Client: The surface in question is largely greasy, built from several helices and the loops between them, with charged residues among the greasy ones. It belongs to a CBS domain-containing protein from Bacillota, perhaps only one domain of it. The binder is a 71-residue minibinder. Here are both chains.

Target sequence: MPPVRKVLDLTLPLEACPAVRAEDTLQEAVAVLRAGTGRGQTALLVVDEAGQPVGILTLELVLHAFEPDFVETSTWKLPVFWSTFFDDKCREQVRRKVRDVMQPLETVAALEARDPLPKALHAMASSGLPLLPVVRDGRVIGVLRINELIEAIGKAIG

Starting design: GKTASDEQIQAFIDYIKFLAEFFGLSLDEDEIKELMKENGLDFDEDFSEEEMIEFAKKNHSAFLKMIKKLI

Folding the sequences together gives this model.
């Protein structure tokens, strides 16, 4: 029988993961996303001051942080309100902390190092996340990224 | 309100321009206006202030998707 590859075989170790700190601003985090060390980077691991993983920050989460809160009000009829509203919103959001926008890691279903790749594919599809944490012996040891998973599955088929 | 003012339209253009620049794109106003037309905001239409707000709420995710394509 051909060798059965596991999640661990495709796991990117923590020291190789693009990451930001929970106390970084969204402006700082977007700079890291834009600088991306790999093609199609749309998510970052979030770490605390000790370097421990605490969350995931996706491009969608950052974009939605800038979503206006359109509250019904007669003041929206004043043109100066519209320009002030958007300017204040933008200034507020660029200074927000990553920890206030990220998906906390405790809300993310982690993969086990010994999980088979089809389970990992299902977990990524169900979550909609471009990366998931990988645990072994109760500790996060790295991440599995969707690009590496898709590439590995493509080689096995082909 | 009867018709969205030029100032309200310009504020929305400025907001979209800010988002594009924040994510590393340089779009001029003509490019932004074209993206707005593709998403149902036409310069030749008279929008009430209420219709402009409703359009903005419904189509904000469409603008986010467009910015993601341009990134």
């Amino acid at each position: 029988m051909p060798p059965v590859r596991k999640v661990l075989d495709l796991t990117l170790p923590l020291e190789a993961c693009p990451a930001v700190r929970a106390e970084d601003t969204l402006q700082e985090a977007v700079a890291v996303l834009r600088a991306g060390t790999g093609r199609g980077q749309t998510a970052l691991l979030v770490v605390d001051e000790a370097g421990q993983p605490v969350g995931i920050l996706t491009l969608e989460l950052v974009l939605h942080a800038f979503e206006p809160d359109f509250v019904e009000t007669s003041t929206w009829k004043l043109p100066v309100f519209w320009s002030t509203f958007f300017d204040d919103k933008c200034r507020e959001q660029v200074r927000r902390k990553v920890r206030d926008v990220m998906q906390p890691l405790e809300t993310v279903a982690a993969l086990e190092a010994r999980d088979p790749l089809p389970k990992a594919l299902h977990a990524m599809a169900s979550s909609g996340l471009p990366l998931l944490p990988v645990v072994r012996d109760g500790r996060v040891i790295g991440v599995l990224r969707i690009n590496e998973l898709i590439e590995a599955i493509g080689k096995a088929i082909g | 309100g009867k018709t969205a003012s030029d100032e309200q339209i310009q504020a929305f253009i400025d907001y979209i321009k800010f988002l594009a620049e924040f994510f590393g794109l340089s779009l001029d106003e003509d490019e932004i206006k074209e993206l707005m037309k593709e998403n149902g905001l036409d310069f030749d239409e008279d929008f009430s202030e209420e219709e402009m707000i409703e359009f903005a709420k419904k189509n904000h995710s469409a603008f986010l998707k467009m910015i993601k394509k341009l990134i």

Which binder residues cover that surface?

Consultant: Mostly helices 1 and 3. On helix 1, the binder's F22 lies against the target's Q27, V30, F66 and V94, while F23 meets V30, L59, V62 and L63. Y15 uses its side chain to hydrogen-bond the backbone of the target's F66. On helix 3, I53, A56 and K57 all meet the target's F70, and K68 forms a salt bridge with E60. Structures and binding effects alike are computed here; none has been measured in a laboratory.

Client: Take E49Q/H60F/L64K first, all on helix 3. In the parent, E49 only grazes the target's W76 and K77, H60 rests on E67 and P68, and L64 covers L63 and H64. What would you expect the three substitutions to do to the strength of binding, if anything?

Consultant: Probably strengthen it, and by a large margin, so all three are carried into the parent. In the model, Q49 sits on the target's K77, F60 adds F66 to its neighbours, and K64 keeps L63 while forming a salt bridge with E67. A likely contribution is the new positive charge beside an acidic residue, though the three substitutions are not separated.

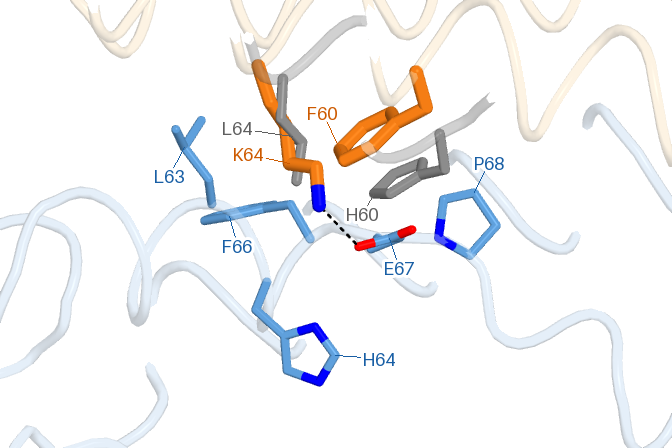
H60F and L64K in close-up, with the old side chains gray, the new ones orange and the target's L63, H64, F66, E67 and P68 blue. Dashes in these pictures mark polar contacts in a single prediction; the description keeps to bonds found in a majority of the models.

Client: Next, F18Y/F22H/I53A. F18 touches the target's C90 and V94, F22 lies among Q27, V30, F66 and V94, and helix 3's I53 meets F70 and W76. Is complex formation favoured or disfavoured by this variant?

Consultant: Strongly disfavoured, by prediction, so the parent stays as it is. Y18 keeps C90, but H22 has only glancing contact with the target's V30, R34, C90 and V94, and A53 keeps W76 without F70. A plausible reason is that histidine, smaller and more polar than phenylalanine, suits the greasy surroundings of position 22 poorly. The result cannot be pinned on one substitution.

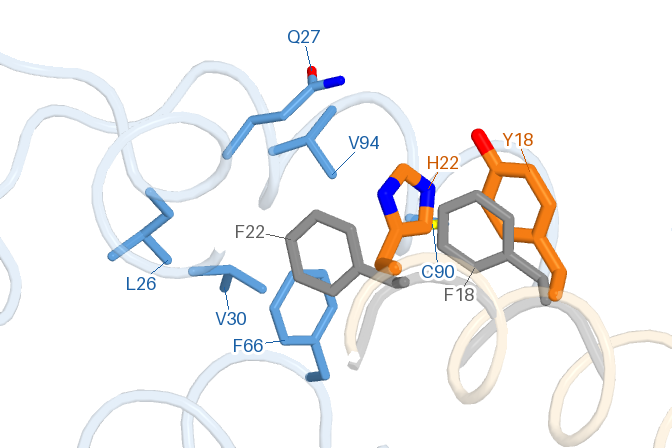
F18Y and F22H in close-up, with the target's L26, Q27, V30, F66, C90 and V94.

Client: Staying on helix 3, consider I53E/A56M. I53 meets the target's F70 and W76; A56 meets F70 and W82. True or false: the variant no longer binds as well as the parent?

Consultant: False; it is predicted to bind better, a plain gain, and both substitutions join the parent. E53 still lies on the target's F70, while M56 touches F70 and F86. Methionine's longer greasy side chain may help here, but the pair arrives together, so neither can claim the credit yet.

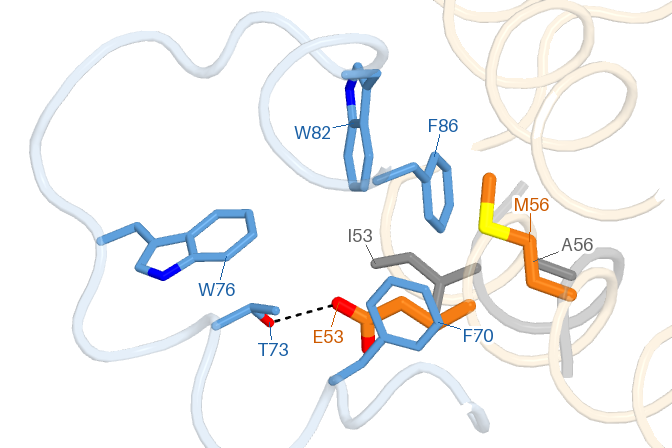
I53E and A56M in close-up, with the target's F70, T73, W76, W82 and F86.

Client: Now a single substitution on helix 1, F12V. F12 rests against the target's F86. Compare the variant with the parent: which binds the target more tightly?

Consultant: The parent does, by prediction, and the difference is plain. V12 still reaches the target's F86, so the contact is not lost outright. Valine is smaller and has no aromatic ring, which probably leaves less greasy surface against that phenylalanine. The parent keeps F12.

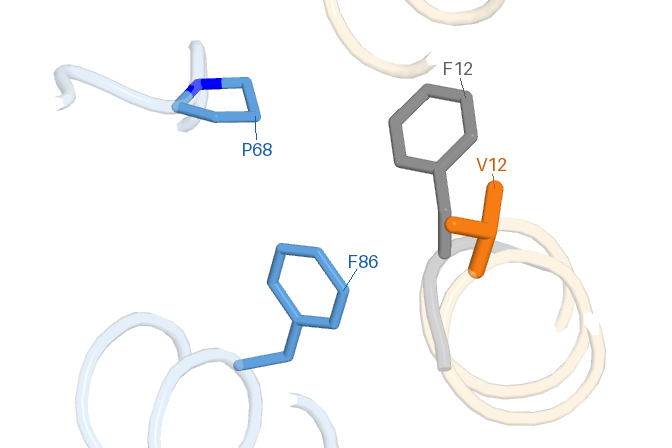
F12V in close-up, with the target's P68 and F86.

Client: What about Y15K/F60I/K64P? Y15 hydrogen-bonds the backbone of the target's F66 and lies on F86 and C90. F60 covers F66, E67 and P68, and K64 makes salt bridges with E60 and E67 while resting on L63. How does the variant change affinity?

Consultant: It probably lowers it greatly, and the parent is retained. The model gives no dependable placement for this variant, so there are no new contacts to interpret. One suspect is proline, which tends to disrupt helices and here also removes a lysine charge, but the other two substitutions may share the blame.

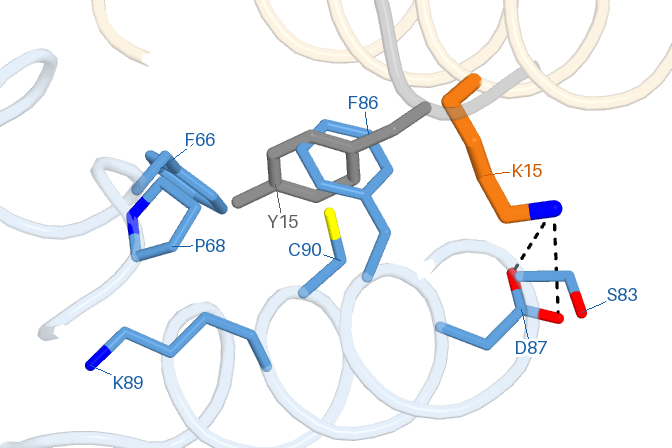
Y15K in close-up, with the target's F66, P68, S83, F86, D87, K89 and C90.

Client: Then F12K/L19D/E53D. The parent has F12 on the target's F86, L19 on F66, and E53 on F70. What would you expect of binding strength?

Consultant: Probably a severe weakening, so nothing is carried forward. Again the predicted placement is too uncertain to support a list of contacts. F12K and L19D both put charge where greasy side chains had met aromatic residues, a likely penalty. Their effects are not separated from each other or from E53D.

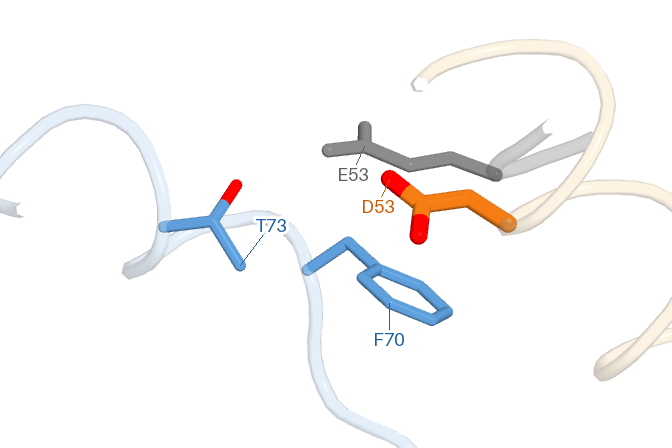
E53D in close-up, with the variant laid onto the earlier design's pose beside the target's F70 and T73.

Client: Consider Q8E/F22R, both on helix 1. Q8 lies on the target's W82. F22 touches Q27, V30, F66 and V94, and its backbone hydrogen-bonds R34. Is complex formation favoured or disfavoured?

Consultant: Disfavoured, and heavily, according to the prediction; the parent is unchanged. E8 stays on the target's W82. R22 hydrogen-bonds Q27 and rests on it, but its contacts with V30, F66 and V94 disappear. A charged side chain probably makes a poor substitute for a greasy ring there, although Q8E is not tested apart from it.

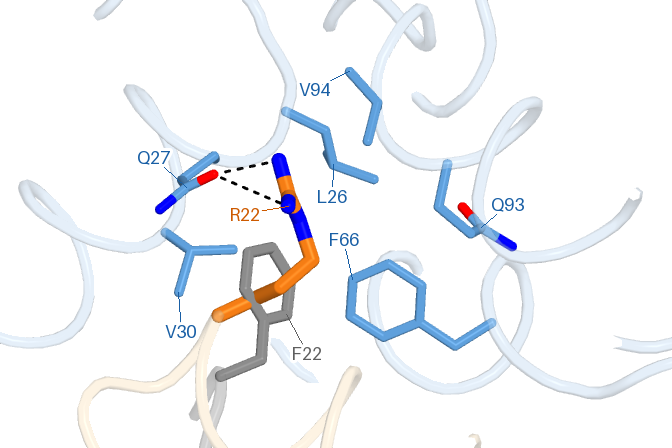
F22R in close-up, with the target's L26, Q27, V30, F66, Q93 and V94.

Client: Position 53 again, in I16L/E53I. I16, on helix 1, has no lasting contact with the target, and E53 meets F70. True or false: this variant no longer binds as well as the parent?

Consultant: False; it is predicted to bind just as well, so the parent stands. I53 touches the target's F70 and E72, and L16 still has no lasting contact. Position 53 seems to accept either a charged or a greasy side chain here. That hints that A56M mattered more in the earlier gain, provided I16L is not masking a loss.

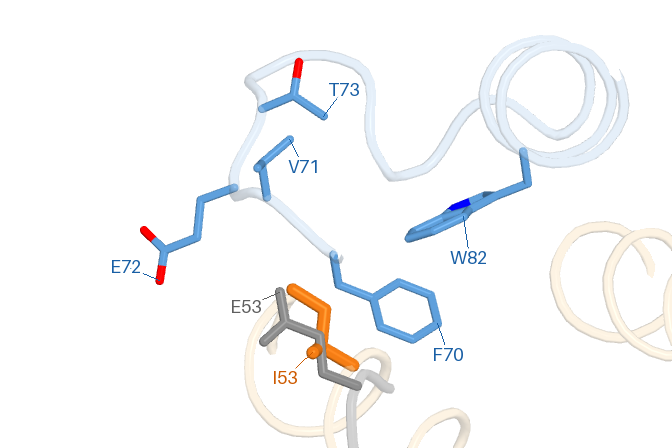
E53I in close-up, with the target's F70, V71, E72, T73 and W82.

Client: Next comes F18Y/L19Y/K64R. F18 meets the target's C90, L19 meets F66, and K64 has its salt bridges with E60 and E67 as well as contact with L63. Which binds more tightly, variant or parent?

Consultant: The parent, by a wide predicted margin, and it remains in place. The whole binder shifts in the model. Y18 gains the target's F66 and Q93, and Y19 gains L63 plus a side-chain hydrogen bond to that residue's backbone. R64 keeps the salt bridge with E67 but loses the one with E60. The larger side chain at 19 may contribute to the shift, but the contacts do not single out a cause.

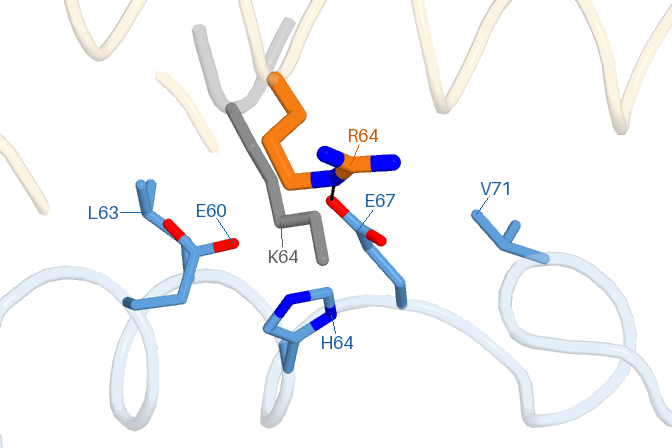
K64R in close-up, with the target's E60, L63, H64, E67 and V71.

Client: Take position 64 alone: K64H. The lysine bridges the target's E60 and E67 and covers L63. How does the substitution change affinity?

Consultant: It probably lowers it sharply, so K64 stays. H64 on the binder hydrogen-bonds the target's E60 and still touches L63, but both salt bridges are gone. Histidine is mostly uncharged at neutral pH, so the likely cost is the loss of a dependable positive charge beside two acidic residues. No other substitution clouds this result.

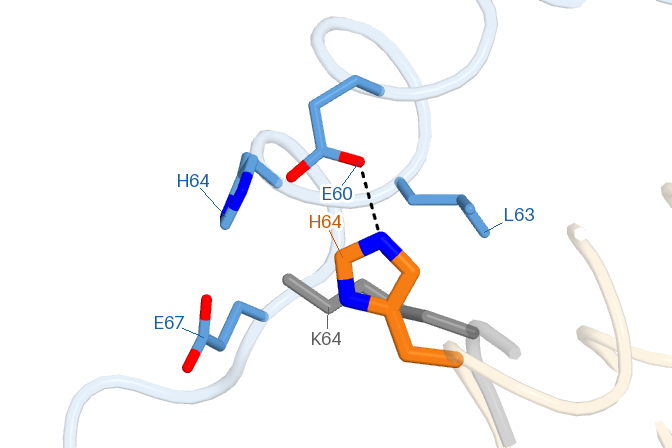
K64H in close-up, with the target's E60, L63, H64 and E67.

Client: Back on helix 1, Y15Q/F22A. Y15 hydrogen-bonds the backbone of the target's F66 and touches F86 and C90; F22 spans Q27, V30, F66 and V94. What happens to binding strength?

Consultant: It is probably weakened, and badly; the parent is kept. Q15 preserves the hydrogen bond and also touches the target's P68, F86 and C90. A22 merely grazes V30 and R34. The loss of greasy bulk at 22 is a reasonable explanation, though losing the aromatic ring at 15 could matter too.

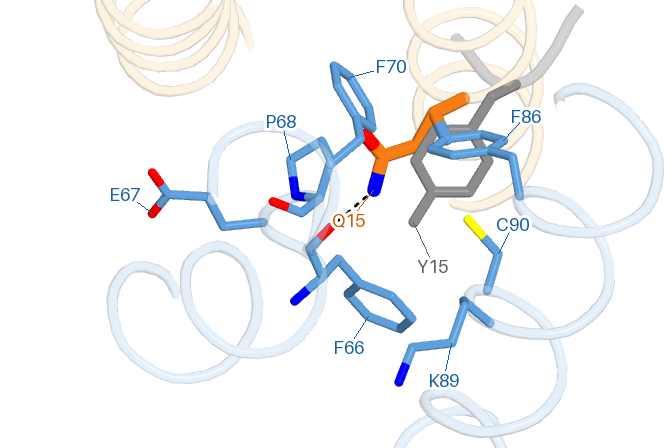
Y15Q in close-up, with the target's F66, E67, P68, F70, F86, K89 and C90.

Client: Consider E21M/G24D, at the end of helix 1 and in the loop after it. Both parent residues only brush the target's R34. Is complex formation favoured or disfavoured?

Consultant: Neither; the prediction is essentially unchanged, and the parent is not replaced. D24 forms a salt bridge with the target's R34, while M21 has no lasting contact. F22, however, loses its backbone hydrogen bond to R34 and its contact with V94. The new charge pairing may be offset by those losses.

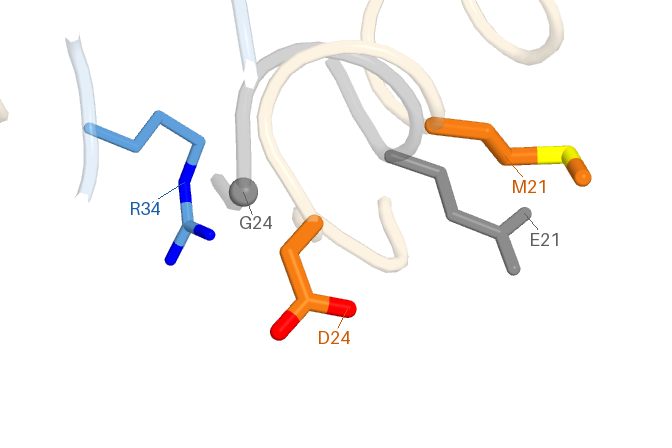
E21M and G24D in close-up, with the target's R34.

Client: Now F18Y by itself. F18 rests on the target's C90. True or false: the binder no longer binds as well as the parent?

Consultant: False; predicted binding is about equal, and the parent keeps F18. Y18 remains on C90. Tyrosine retains the aromatic ring, which probably explains the tolerance. In the earlier combinations containing F18Y, the large losses therefore probably depend on the other substitutions.

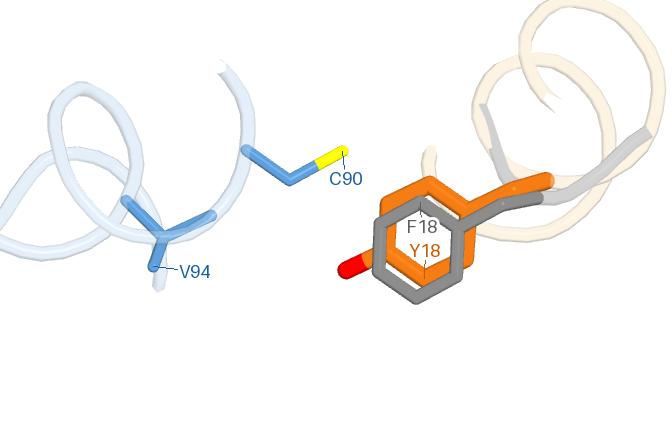
F18Y in close-up, with the target's C90 and V94.

Client: F22H returns, this time with E53S. F22 covers the target's Q27, V30, F66 and V94 and hydrogen-bonds R34 through its backbone; E53 lies on F70. Which binds more tightly?

Consultant: The parent, with a large predicted advantage, so it stays. H22 retains only V94. S53 still touches the target's F70 and adds a side-chain hydrogen bond to its backbone. The poorer greasy contact at 22 is the likelier problem, but the pair is not separated.

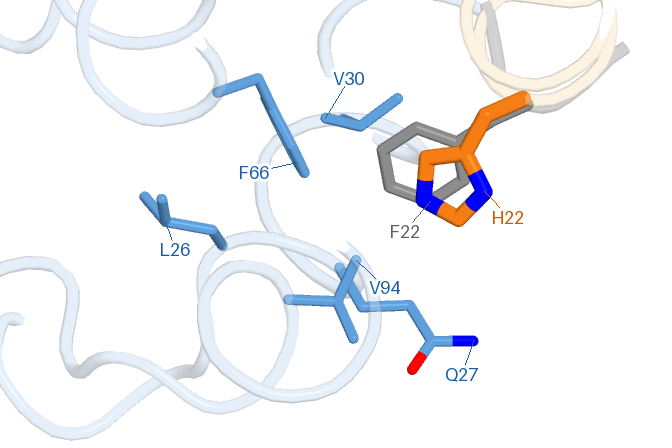
F22H in close-up, with the target's L26, Q27, V30, F66 and V94.

Client: At the binder's C-terminal end, consider I71F. I71 touches the target's L59. How does the substitution change affinity?

Consultant: It probably raises it, a plain gain, and F71 enters the parent. The new side chain meets the target's L33, R34 and L59, and the residue's backbone hydrogen-bonds the backbone of G40. A larger greasy side chain probably covers more of this patch. The substitution stands alone, so the gain is its own.

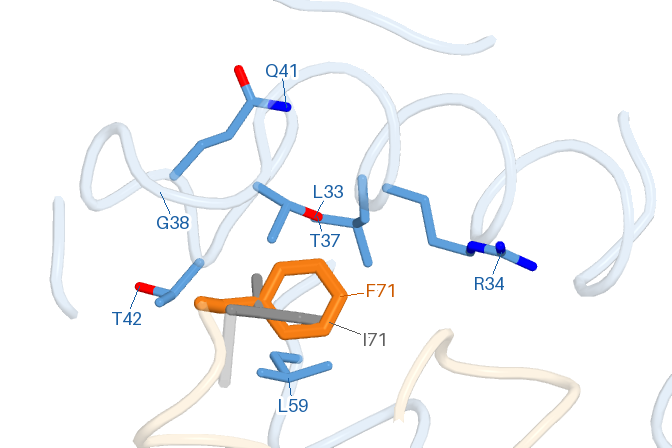
I71F in close-up, with the target's L33, R34, T37, G38, Q41, T42 and L59.

Client: Finally, A11M/F12W/F63H. A11 meets the target's W82 and F86, F12 meets F86, and helix 3's F63 has no lasting target contact. What would you expect of binding strength?

Consultant: Probably a large weakening, so the parent survives. M11 touches the target's P79, W82, S83 and F86, and W12 touches P68 and F86; H63 still has no lasting contact. Those added contacts do not explain the poor prediction. Elsewhere, K64 loses its salt bridge with E67, but no single cause can be isolated.

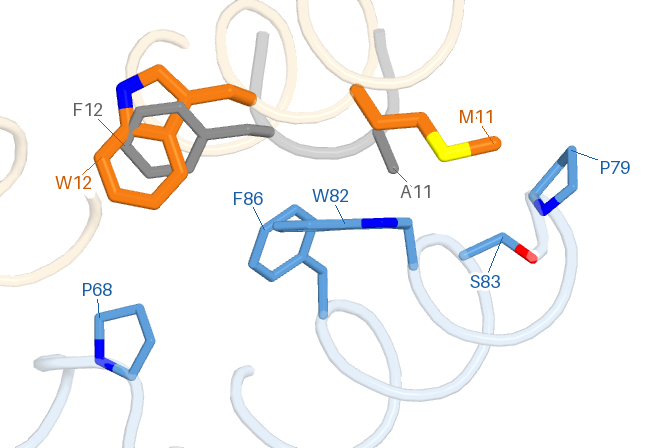
A11M and F12W in close-up, with the target's P68, P79, W82, S83 and F86.

Client: Which design is best overall, then?

Consultant: The parent carrying E49Q, I53E, A56M, H60F, L64K and I71F. It is predicted to bind far better than the starting design.

Final design: GKTASDEQIQAFIDYIKFLAEFFGLSLDEDEIKELMKENGLDFDEDFSQEEMEEFMKKNFSAFKKMIKKLF

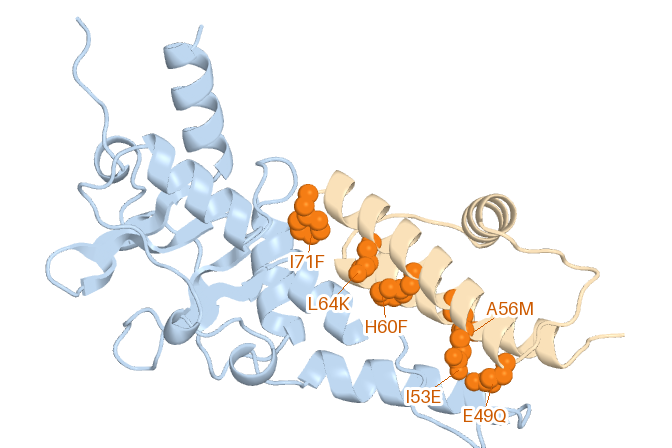
The whole final complex, with the target pale blue, the binder pale orange and the side chains that differ from the start shown as orange spheres.

Client: What does this target want from a binder?

Consultant: The predictions favor large greasy side chains on helix 1. F22 looks central: histidine, arginine and alanine there all accompany large losses, though never alone. F12 is better supported, since trimming it to valine is harmful by itself. Keeping Y15 and L19 is prudent, but their replacements were always tested in company. Position 18 accepts phenylalanine or tyrosine.

On helix 3, lysine at 64 suits the target's acidic E60 and E67. Histidine alone is costly there, and even arginine appears in a poor combination, so positive charge may not be the whole story. Methionine at 56 and phenylalanine at 60 belong to favourable combinations, while position 53 is more permissive. At 71, phenylalanine has clear support as a larger greasy contact.

Avoid putting charge in place of the greasy residues facing the target's V30, F66 and F86, shrinking F12, or giving up K64. Nor should extra contacts be taken as proof of improvement: the A11M/F12W/F63H combination gains several and is still predicted to bind much less well.